# Shaping an antibody against a Lactobacillus transposase domain

The starting design is an antibody Fv that sits mainly across two helices of its target, an IS110-like transposase N-terminal domain-containing protein from Lactobacillus.

Target sequence: MKQNIIFGIDVSSKSSTVCVVIDRIKQGETFKITNDSFGYQDLLDRLNQYLITPLVVFEATGVYSLSLQAFFRRLSYQVFKA

Starting design: VH: EVQLQESGPSLVKPSQTLSLTCSVTGDSRSMLMWSWIRKFPGNKLEYMGYIAGPTMAFYHPSLKSRISITRDTSKNQYYLQLNSVTTEDTATYYCASYTLDVWGAGTTVTVSS VL: DIVLTQSPATLSVTPGDSVSLSCRASQSVRNHLHWYQQKSHESPRLLIKYASELLSGIPSRFSGSGSGTDFTLSINSVETEDFGMYFCQQRNPYSNTFGGGTKLEIK

Predicted structure:
């Protein structure tokens, strides 16, 4: 059966905290990415490590997630707001 | 093991469209993003672009008007189309994973009359 | 766009020598700089990712260093199988460029 891979992203002002969950089991420790092209590239490289497309779910207050949303929209990568 | 193999014509005439196929085998059929790179005579590498998800592609600005990268997930293939080629498009063309840790063998395409 | 300038263009050495190859970026890429080897009649092979992370299966005589704009690939005690082209590459979602390459050849 295919694995269910979820990247949960908690977006704040300068950085975002990412948690990876596979089949409801947290994978390792959470990590941070900067809210810029460098941080999004790190995130994209991690997403590309998997054989199936991970589900990306994010939570943010106010405008802090706009750059993250724009990034995934340009890739046609469907993301979901918690 | 992921394996990539390019296929297509080795000779294309100027003004024609170059069409190449990348066939992916192994456990990578659902990988998110794939790239095309070419190497010119004289050992210069150019990153041509990538495809993300079902339809989104990003292209080198100099190629944007004449390049298309597409995929067929049911066949586990992705494609390069380069319109209106000239002799300057003579190169070895590679497909690769987005992170460039897996490369195809490459296919040499000559653009000549 | 981000330009990567590799130097020297050609480096002629005897097996056993230790060498350093330079890559300079036109603006900071932090640690998002990767190194590739391409031998004659082969596809490029990723050696080092993120400036200094050696890929599994790559000999420990290879190492990478640097951050920002100045990066170095080092080879301790060059072996005959190391001759070929070496490329640096930077990658971000909107820009992906290679350096012009350094040819490592036998003296």
């Amino acid at each position: 059966m295919k694995q269910n891979i979820i990247f949960g992203i908690d977006v704040s002002s300068k950085s975002s905290t990412v948690c990876v969950v596979i089949d409801r089991i947290k994978q390792g420790e959470t990590f941070k990415i900067t809210n810029d092209s460098f941080g999004y590239q790190d995130l994209l490289d991690r997403l590309n490590q998997y054989l199936i497309t991970p589900l990306v779910v994010f939570e943010a207050t106010g405008v802090y997630s706009l750059s993250l949303q724009a990034f995934f929209r340009r890739l046609s990568y469907q993301v979901f707001k918690a | 093991e992921v394996q990539l193999q390019e296929s297509g014509p080795s000779l294309v005439k100027p003004s024609q469209t170059l069409s190449l196929t990348c066939s992916v085998t192994g456990d990578s059929r659902s990988m998110l993003m794939w790239s095309w790179i070419r190497k010119f005579p004289g050992n210069k590498l150019e990153y041509m672009g990538y495809i993300a998800g079902p339809t989104m592609a990003f292209y080198h600005p100099s190629l944007k008007s004449r390049i298309s990268i597409t995929r067929d997930t049911s066949k586990n293939q992705y494609y390069l189309q380069l319109n209106s080629v000239t002799t300057e498009d003579t190169a070895t063309y590679y497909c690769a994973s987005y992170t460039l840790d897996v490369w195809g063998a490459g296919t040499t395409v000559t653009v000549s009359s | 766009d981000i330009v990567l300038t590799q130097s020297p263009a050609t480096l002629s050495v005897t097996p056993g020598d230790s060498v350093s190859l330079s890559c300079r970026a036109s603006q900071s890429v932090r640690n998002h700089l990767h190194w590739y080897q391409q031998k004659s009649h082969e596809s490029p092979r990723l050696l080092i990712k993120y400036a200094s992370e050696l890929l599994s299966g790559i000999p420990s005589r290879f190492s990478g260093s640097g951050s920002g704009t100045d990066f170095t690939l080092s080879i301790n005690s060059v072996e005959t199988e190391d001759f070929g082209m070496y490329f640096c590459q930077q990658r971000n979602p909107y820009s992906n460029t290679f350096g012009g390459g350094t040819k490592l050849e036998i003296k």

Numbering is sequential along each chain and follows no antibody scheme. Every structure and effect described here is computed by prediction, and none is measured.

The light chain faces the target's helical stretch from Ser37 to Asp45, and its Arg30 and Arg91 form salt bridges with target Asp36 and Asp45. Heavy-chain Tyr98 lies along the same helix. The first heavy-chain loop meets target Leu51 and Ile52, while the second covers target Arg74 and Leu75.

## Variant 1

What happens with serine in place of light-chain Val29, valine in place of its Arg30 and glutamate in place of its Tyr94?

Predicted affinity is far lower, and no reliable binding pose emerges. Valine cannot reproduce Arg30's salt bridge to target Asp36, and Tyr94 no longer supplies a ring against target Arg74. Val29 only grazed target Phe38. The individual effects cannot be separated.

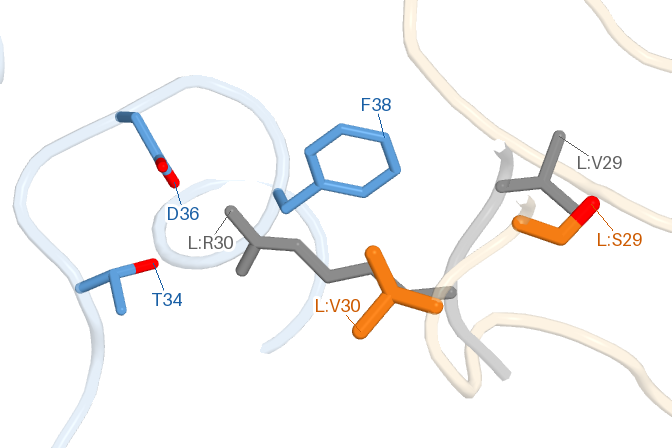
Light-chain Arg30 to valine and Val29 to serine near target Thr34, Asp36 and Phe38, with old side chains gray, new ones orange and target residues blue. These views use one predicted model apiece and draw its polar contacts as dashes; the text follows the consensus of the predictions, so the two can differ.

## Variant 2

How does the design fare with serine in place of heavy-chain Thr99 and methionine in place of light-chain Arg91?

The pair is predicted to be neutral, so the starting design remains the current lead. Both positions give up their hold on target Asp45, including a salt bridge. Met91 instead rests against target Gln41, which may compensate.

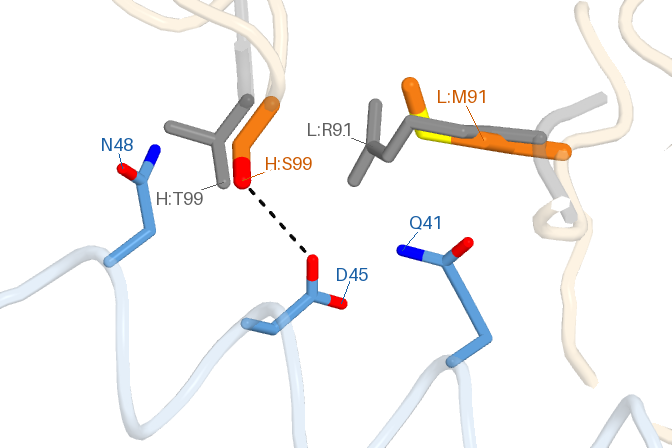
Heavy-chain Thr99 to serine and light-chain Arg91 to methionine, with target Gln41, Asp45 and Asn48.

## Variant 3

What follows from aspartate in place of heavy-chain Ser30 and arginine in place of its Tyr98?

These substitutions are expected to reduce affinity. Arg98 keeps a hydrogen bond to target Gln41 but loses the ring's packing against Gln41, Leu44 and Asn48, suggesting that this bond alone is insufficient. Asp30 loses serine's side-chain bonds to the backbone of target Leu51 and Ile52, although its own backbone bonds to target Thr53.

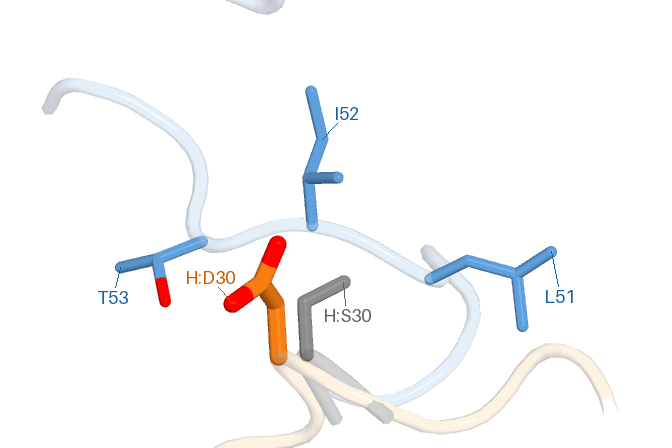
Heavy-chain Ser30 to aspartate beside target Leu51, Ile52 and Thr53.

## Variant 4

What about lysine in place of heavy-chain Tyr50 and isoleucine in place of light-chain Ser28?

This variant is expected to be a weaker binder. The tyrosine lay against target Leu75, whereas lysine only brushes target Leu44. Light-chain position 28 skims target Phe38 either way, so lost hydrophobic packing is the likelier cause.

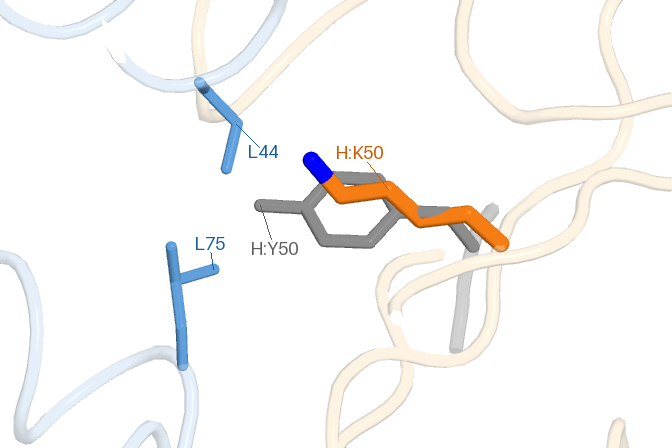
Heavy-chain Tyr50 to lysine, with target Leu44 and Leu75.

## Variant 5

What is the effect of lysine in place of heavy-chain Tyr98 and methionine in place of light-chain Tyr94?

The combination is predicted to be strongly deleterious, leaving the pose uncertain. Two rings disappear, one from target Gln41, Leu44 and Asn48 and one from target Arg74. Flexible side chains may be poor replacements for those broad surfaces.

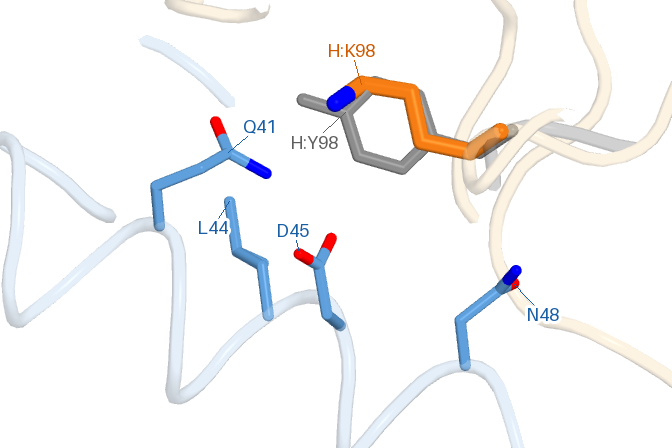
Heavy-chain Tyr98 to lysine near target Gln41, Leu44, Asp45 and Asn48.

## Variant 6

What comes of methionine in place of heavy-chain Ser28, threonine in place of its Ser30 and isoleucine in place of light-chain His32?

Predicted affinity falls sharply, with no dependable pose. His32 packed against target Phe38 and Gln41 and hydrogen-bonded to Asp42, a bond isoleucine's side chain cannot make. The two heavy-chain substitutions, near target Leu51, may also contribute.

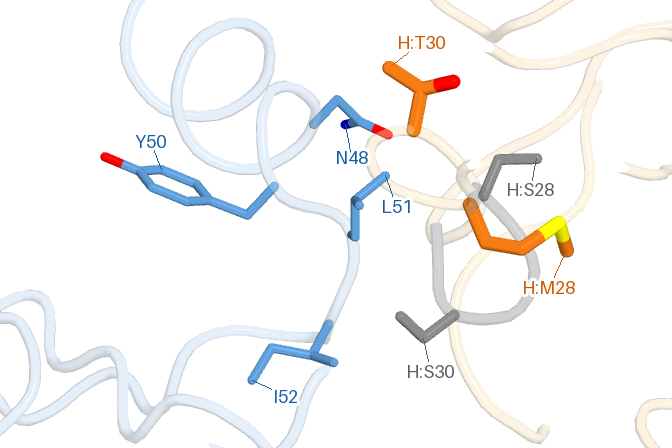
Heavy-chain Ser30 to threonine and Ser28 to methionine, laid onto the earlier design's pose near target Asn48, Tyr50, Leu51 and Ile52.

## Variant 7

What happens with glycine in place of heavy-chain Ser28 and serine in place of its Ala52?

The pair is expected to enhance affinity and becomes the current lead. Ser52 retains alanine's packing against target Leu75 and adds a hydrogen bond to that residue's backbone, plausibly helping at little cost in bulk. Position 28 still only grazes target Leu51, and heavy-chain Ser30 loses its side-chain bonds to the target backbone.

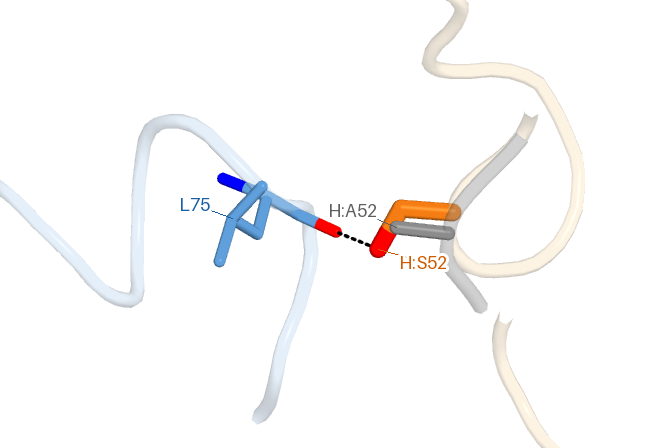
Heavy-chain Ala52 to serine beside target Leu75.

## Variant 8

How does the current lead respond to aspartate in place of heavy-chain Ser30 and arginine in place of its Ser52?

Predicted affinity is lower. Arg52 reaches further, contacting target Leu75, Ser76 and Tyr77, but heavy-chain Tyr50 loses target Leu75 and heavy-chain Tyr98 loses target Leu44. The long side chain may displace its neighbours. Asp30 also loses contact with target Ile52 and Thr53.

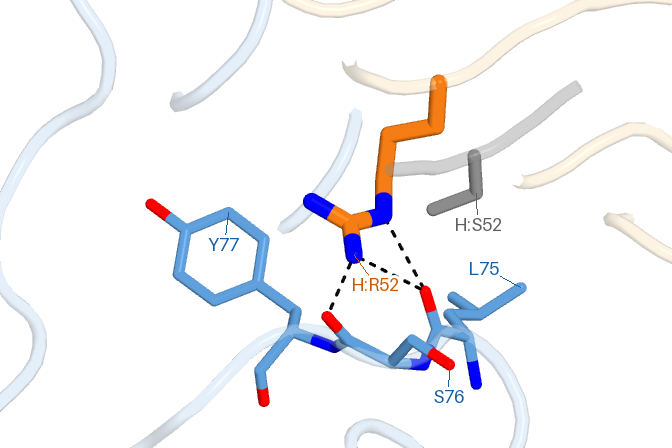
Heavy-chain Ser52 to arginine, with target Leu75, Ser76 and Tyr77.

## Variant 9

What follows from threonine in place of heavy-chain Ser52, proline in place of its Gly53 and asparagine in place of light-chain Tyr94?

Predicted affinity is essentially unchanged, and the current lead stays. Thr52 packs against target Leu75 without the hydrogen bond, Pro53 makes no lasting contact, and Asn94 lets go of target Arg74. Gains elsewhere, including heavy-chain Arg29 against target Leu51, may offset these losses.

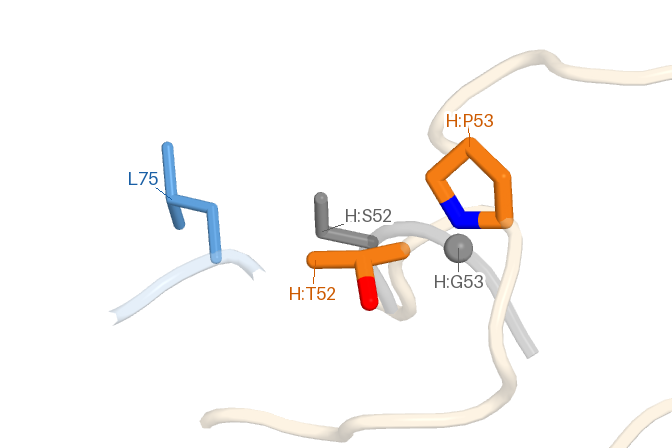
Heavy-chain Ser52 to threonine and Gly53 to proline near target Leu75.

## Variant 10

What about three heavy-chain substitutions: arginine in place of Met31, aspartate in place of Pro54 and tyrosine in place of Phe58?

The set is predicted to be beneficial and is carried forward. Where methionine packed against target Leu51, Arg31 hydrogen-bonds to the backbone of target Tyr50. Light-chain Asn92 also gains a bond to target Ser37. These bonds may outweigh position 58's lost packing against target Arg74 and Leu75. Asp54 merely brushes target Ser76.

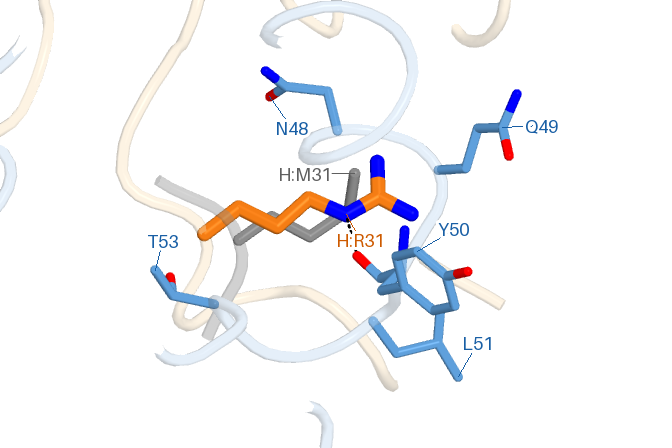
Heavy-chain Met31 to arginine near target Asn48, Gln49, Tyr50, Leu51 and Thr53.

## Variant 11

What is the effect of threonine in place of heavy-chain Ser30 and glycine in place of its Leu100?

This variant is expected to be a much weaker binder. Thr30 gains a bond to the backbone of target Leu51, but heavy-chain Arg31 loses its bond and heavy-chain Tyr98 leaves target Asn48. Position 100 has no stable target contact before or after, so glycine may act indirectly by loosening the loop carrying Tyr98.

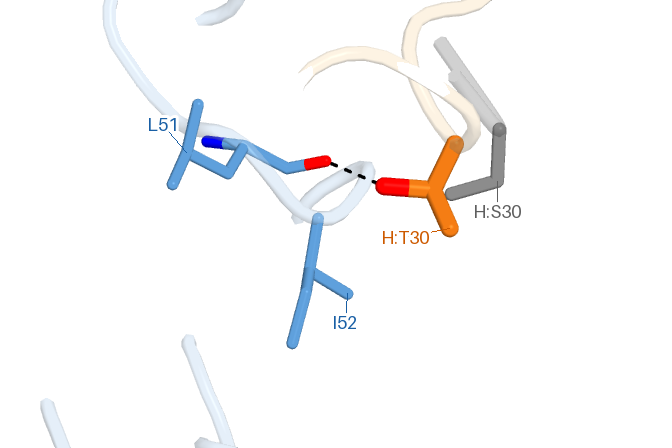
Heavy-chain Ser30 to threonine beside target Leu51 and Ile52.

## Variant 12

What comes of three light-chain substitutions: isoleucine in place of Arg30, glycine in place of Arg91 and asparagine in place of Tyr94?

They are expected to reduce affinity greatly, and no convincing pose is found. The salt bridges to target Asp36 and Asp45 both become impossible, and the ring against target Ser37 and Arg74 is gone. Asn94 was tolerated in variant 9, which casts more suspicion on the missing arginines.

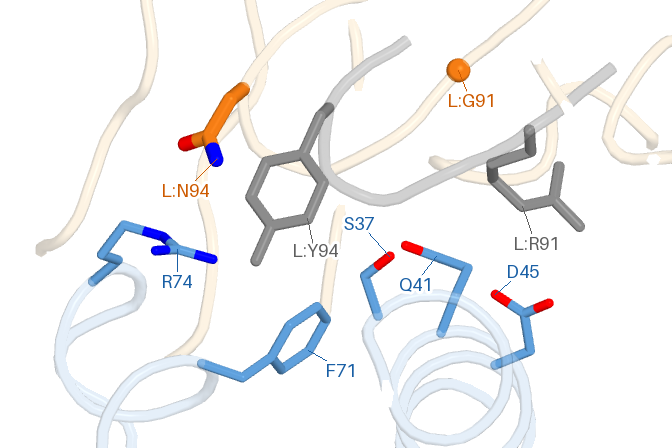
Light-chain Tyr94 to asparagine and Arg91 to glycine, with target Ser37, Gln41, Asp45, Phe71 and Arg74.

## Variant 13

What happens with asparagine in place of both heavy-chain Ser30 and Ser52, and tyrosine in place of its Asp54?

Predicted affinity is much lower. Asn52 keeps the bond to target Leu75's backbone but no longer packs against it, while Asn30 and Tyr54 only skim the target. The bonds from heavy-chain Arg31 and light-chain Asn92 also vanish, suggesting a disturbance beyond the substituted sites.

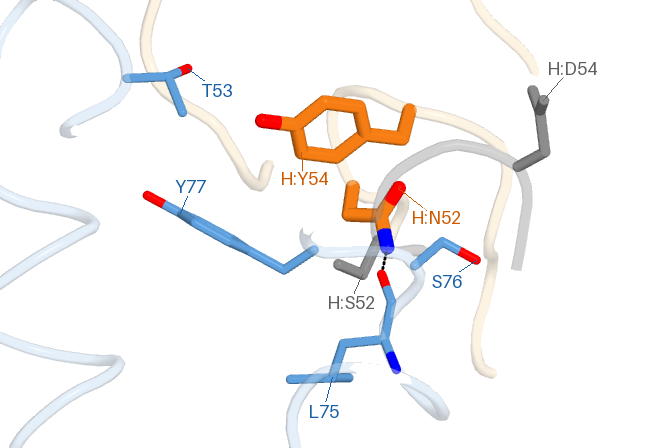
Heavy-chain Ser52 to asparagine and Asp54 to tyrosine near target Thr53, Leu75, Ser76 and Tyr77.

## Variant 14

How does the design fare with threonine in place of heavy-chain Ser30, lysine in place of its Asp101 and lysine in place of light-chain Asn31?

It is expected to be a stronger binder and becomes the current lead. Direct contacts explain little: Thr30 only grazes the target, and neither lysine holds a contact. Light-chain Tyr50 does gain a hydrogen bond to target Asp42, and the added positive charge may suit this aspartate-rich face.

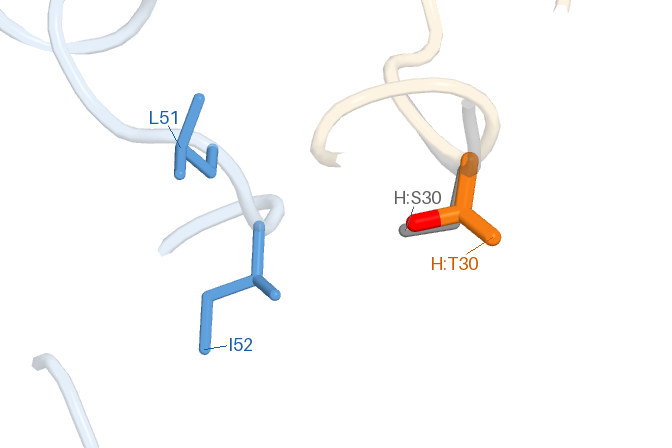
Heavy-chain Ser30 to threonine, with target Leu51 and Ile52.

## Variant 15

What follows from methionine in place of both heavy-chain Asp27 and Ser52, and lysine in place of light-chain Val29?

The set is predicted to be highly deleterious, and the pose shifts. Met52 packs against target Leu75 and Tyr77 but cannot make serine's hydrogen bond. Heavy-chain Tyr50 and Arg31 lose their contacts, possibly through crowding at position 52. Met27 and Lys29 remain at the fringe of the interface.

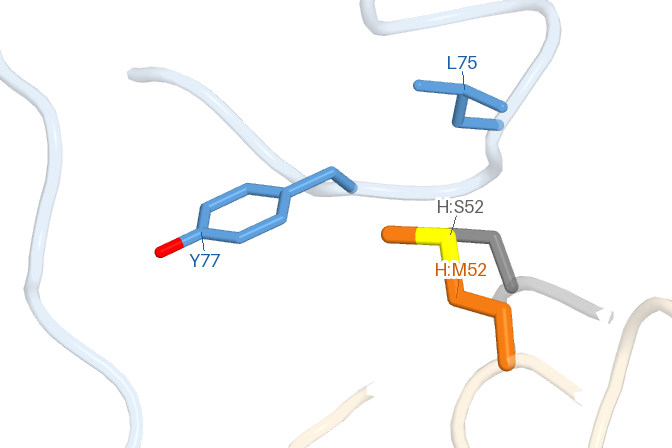
Heavy-chain Ser52 to methionine beside target Leu75 and Tyr77.

## Variant 16

What about three light-chain substitutions: tyrosine in place of Arg30, tryptophan in place of Tyr50 and histidine in place of Tyr94?

Predicted affinity drops steeply. Tyr30 still lies against target Phe38 but forfeits the salt bridge to Asp36. Trp50 packs against target Asp45 and Arg46 without tyrosine's hydrogen bonds to Asp42 and Asp45. His94 loses target Ser37, Phe71 and Arg74. Packing alone seems a poor exchange for polar contacts on this acidic surface.

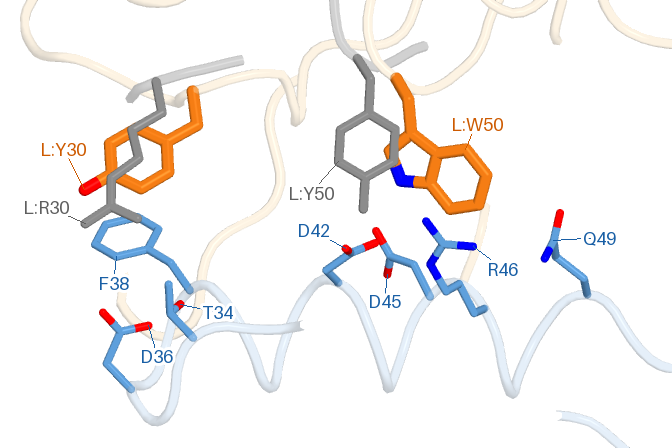
Light-chain Tyr50 to tryptophan and Arg30 to tyrosine near target Thr34, Asp36, Phe38, Asp42, Asp45, Arg46 and Gln49.

## What this target wants from a binder

Variant 14 is the best design overall, with a confidently modelled interface and far higher predicted affinity than the start. It carries heavy-chain Gly28, Thr30, Arg31, Ser52, Asp54, Tyr58 and Lys101, plus light-chain Lys31.

Final design: VH: EVQLQESGPSLVKPSQTLSLTCSVTGDGRTRLMWSWIRKFPGNKLEYMGYISGDTMAYYHPSLKSRISITRDTSKNQYYLQLNSVTTEDTATYYCASYTLKVWGAGTTVTVSS VL: DIVLTQSPATLSVTPGDSVSLSCRASQSVRKHLHWYQQKSHESPRLLIKYASELLSGIPSRFSGSGSGTDFTLSINSVETEDFGMYFCQQRNPYSNTFGGGTKLEIK

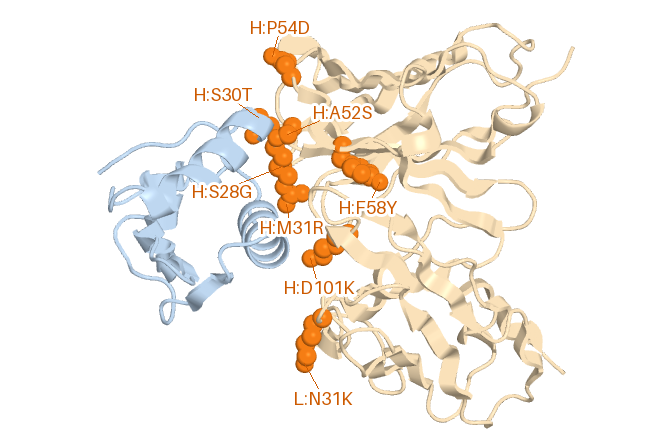
The whole final complex, with the target pale blue, the binder pale orange and side chains that differ from the start as orange spheres.

Substitutions always came in groups, so preferences at single positions are inferences. The predictions favor positive charges and hydrogen-bond donors facing the target's aspartates: light-chain Arg30 at Asp36, His32 at Asp42, and Tyr50 at Asp42 and Asp45. Light-chain Arg91 also pairs with target Asp45, although methionine is tolerated there in one combination.

They favor aromatic packing from heavy-chain Tyr98 against target Leu44 and Asn48, and from heavy-chain Tyr50 against target Leu75. Light-chain Pro93 and Tyr94 cover target Ser37 and Phe71, though the tyrosine is not always required. Heavy-chain position 52 appears to want a small residue, preferably serine, beside target Leu75, while heavy-chain Arg31 offers a long donor to the backbone of target Tyr50.

The predictions argue against larger side chains at heavy-chain position 52, lysine or arginine replacing the heavy chain's interface tyrosines, glycine at heavy-chain position 100, and substitutions that strip the light chain of its bonds to target Asp36 and Asp42.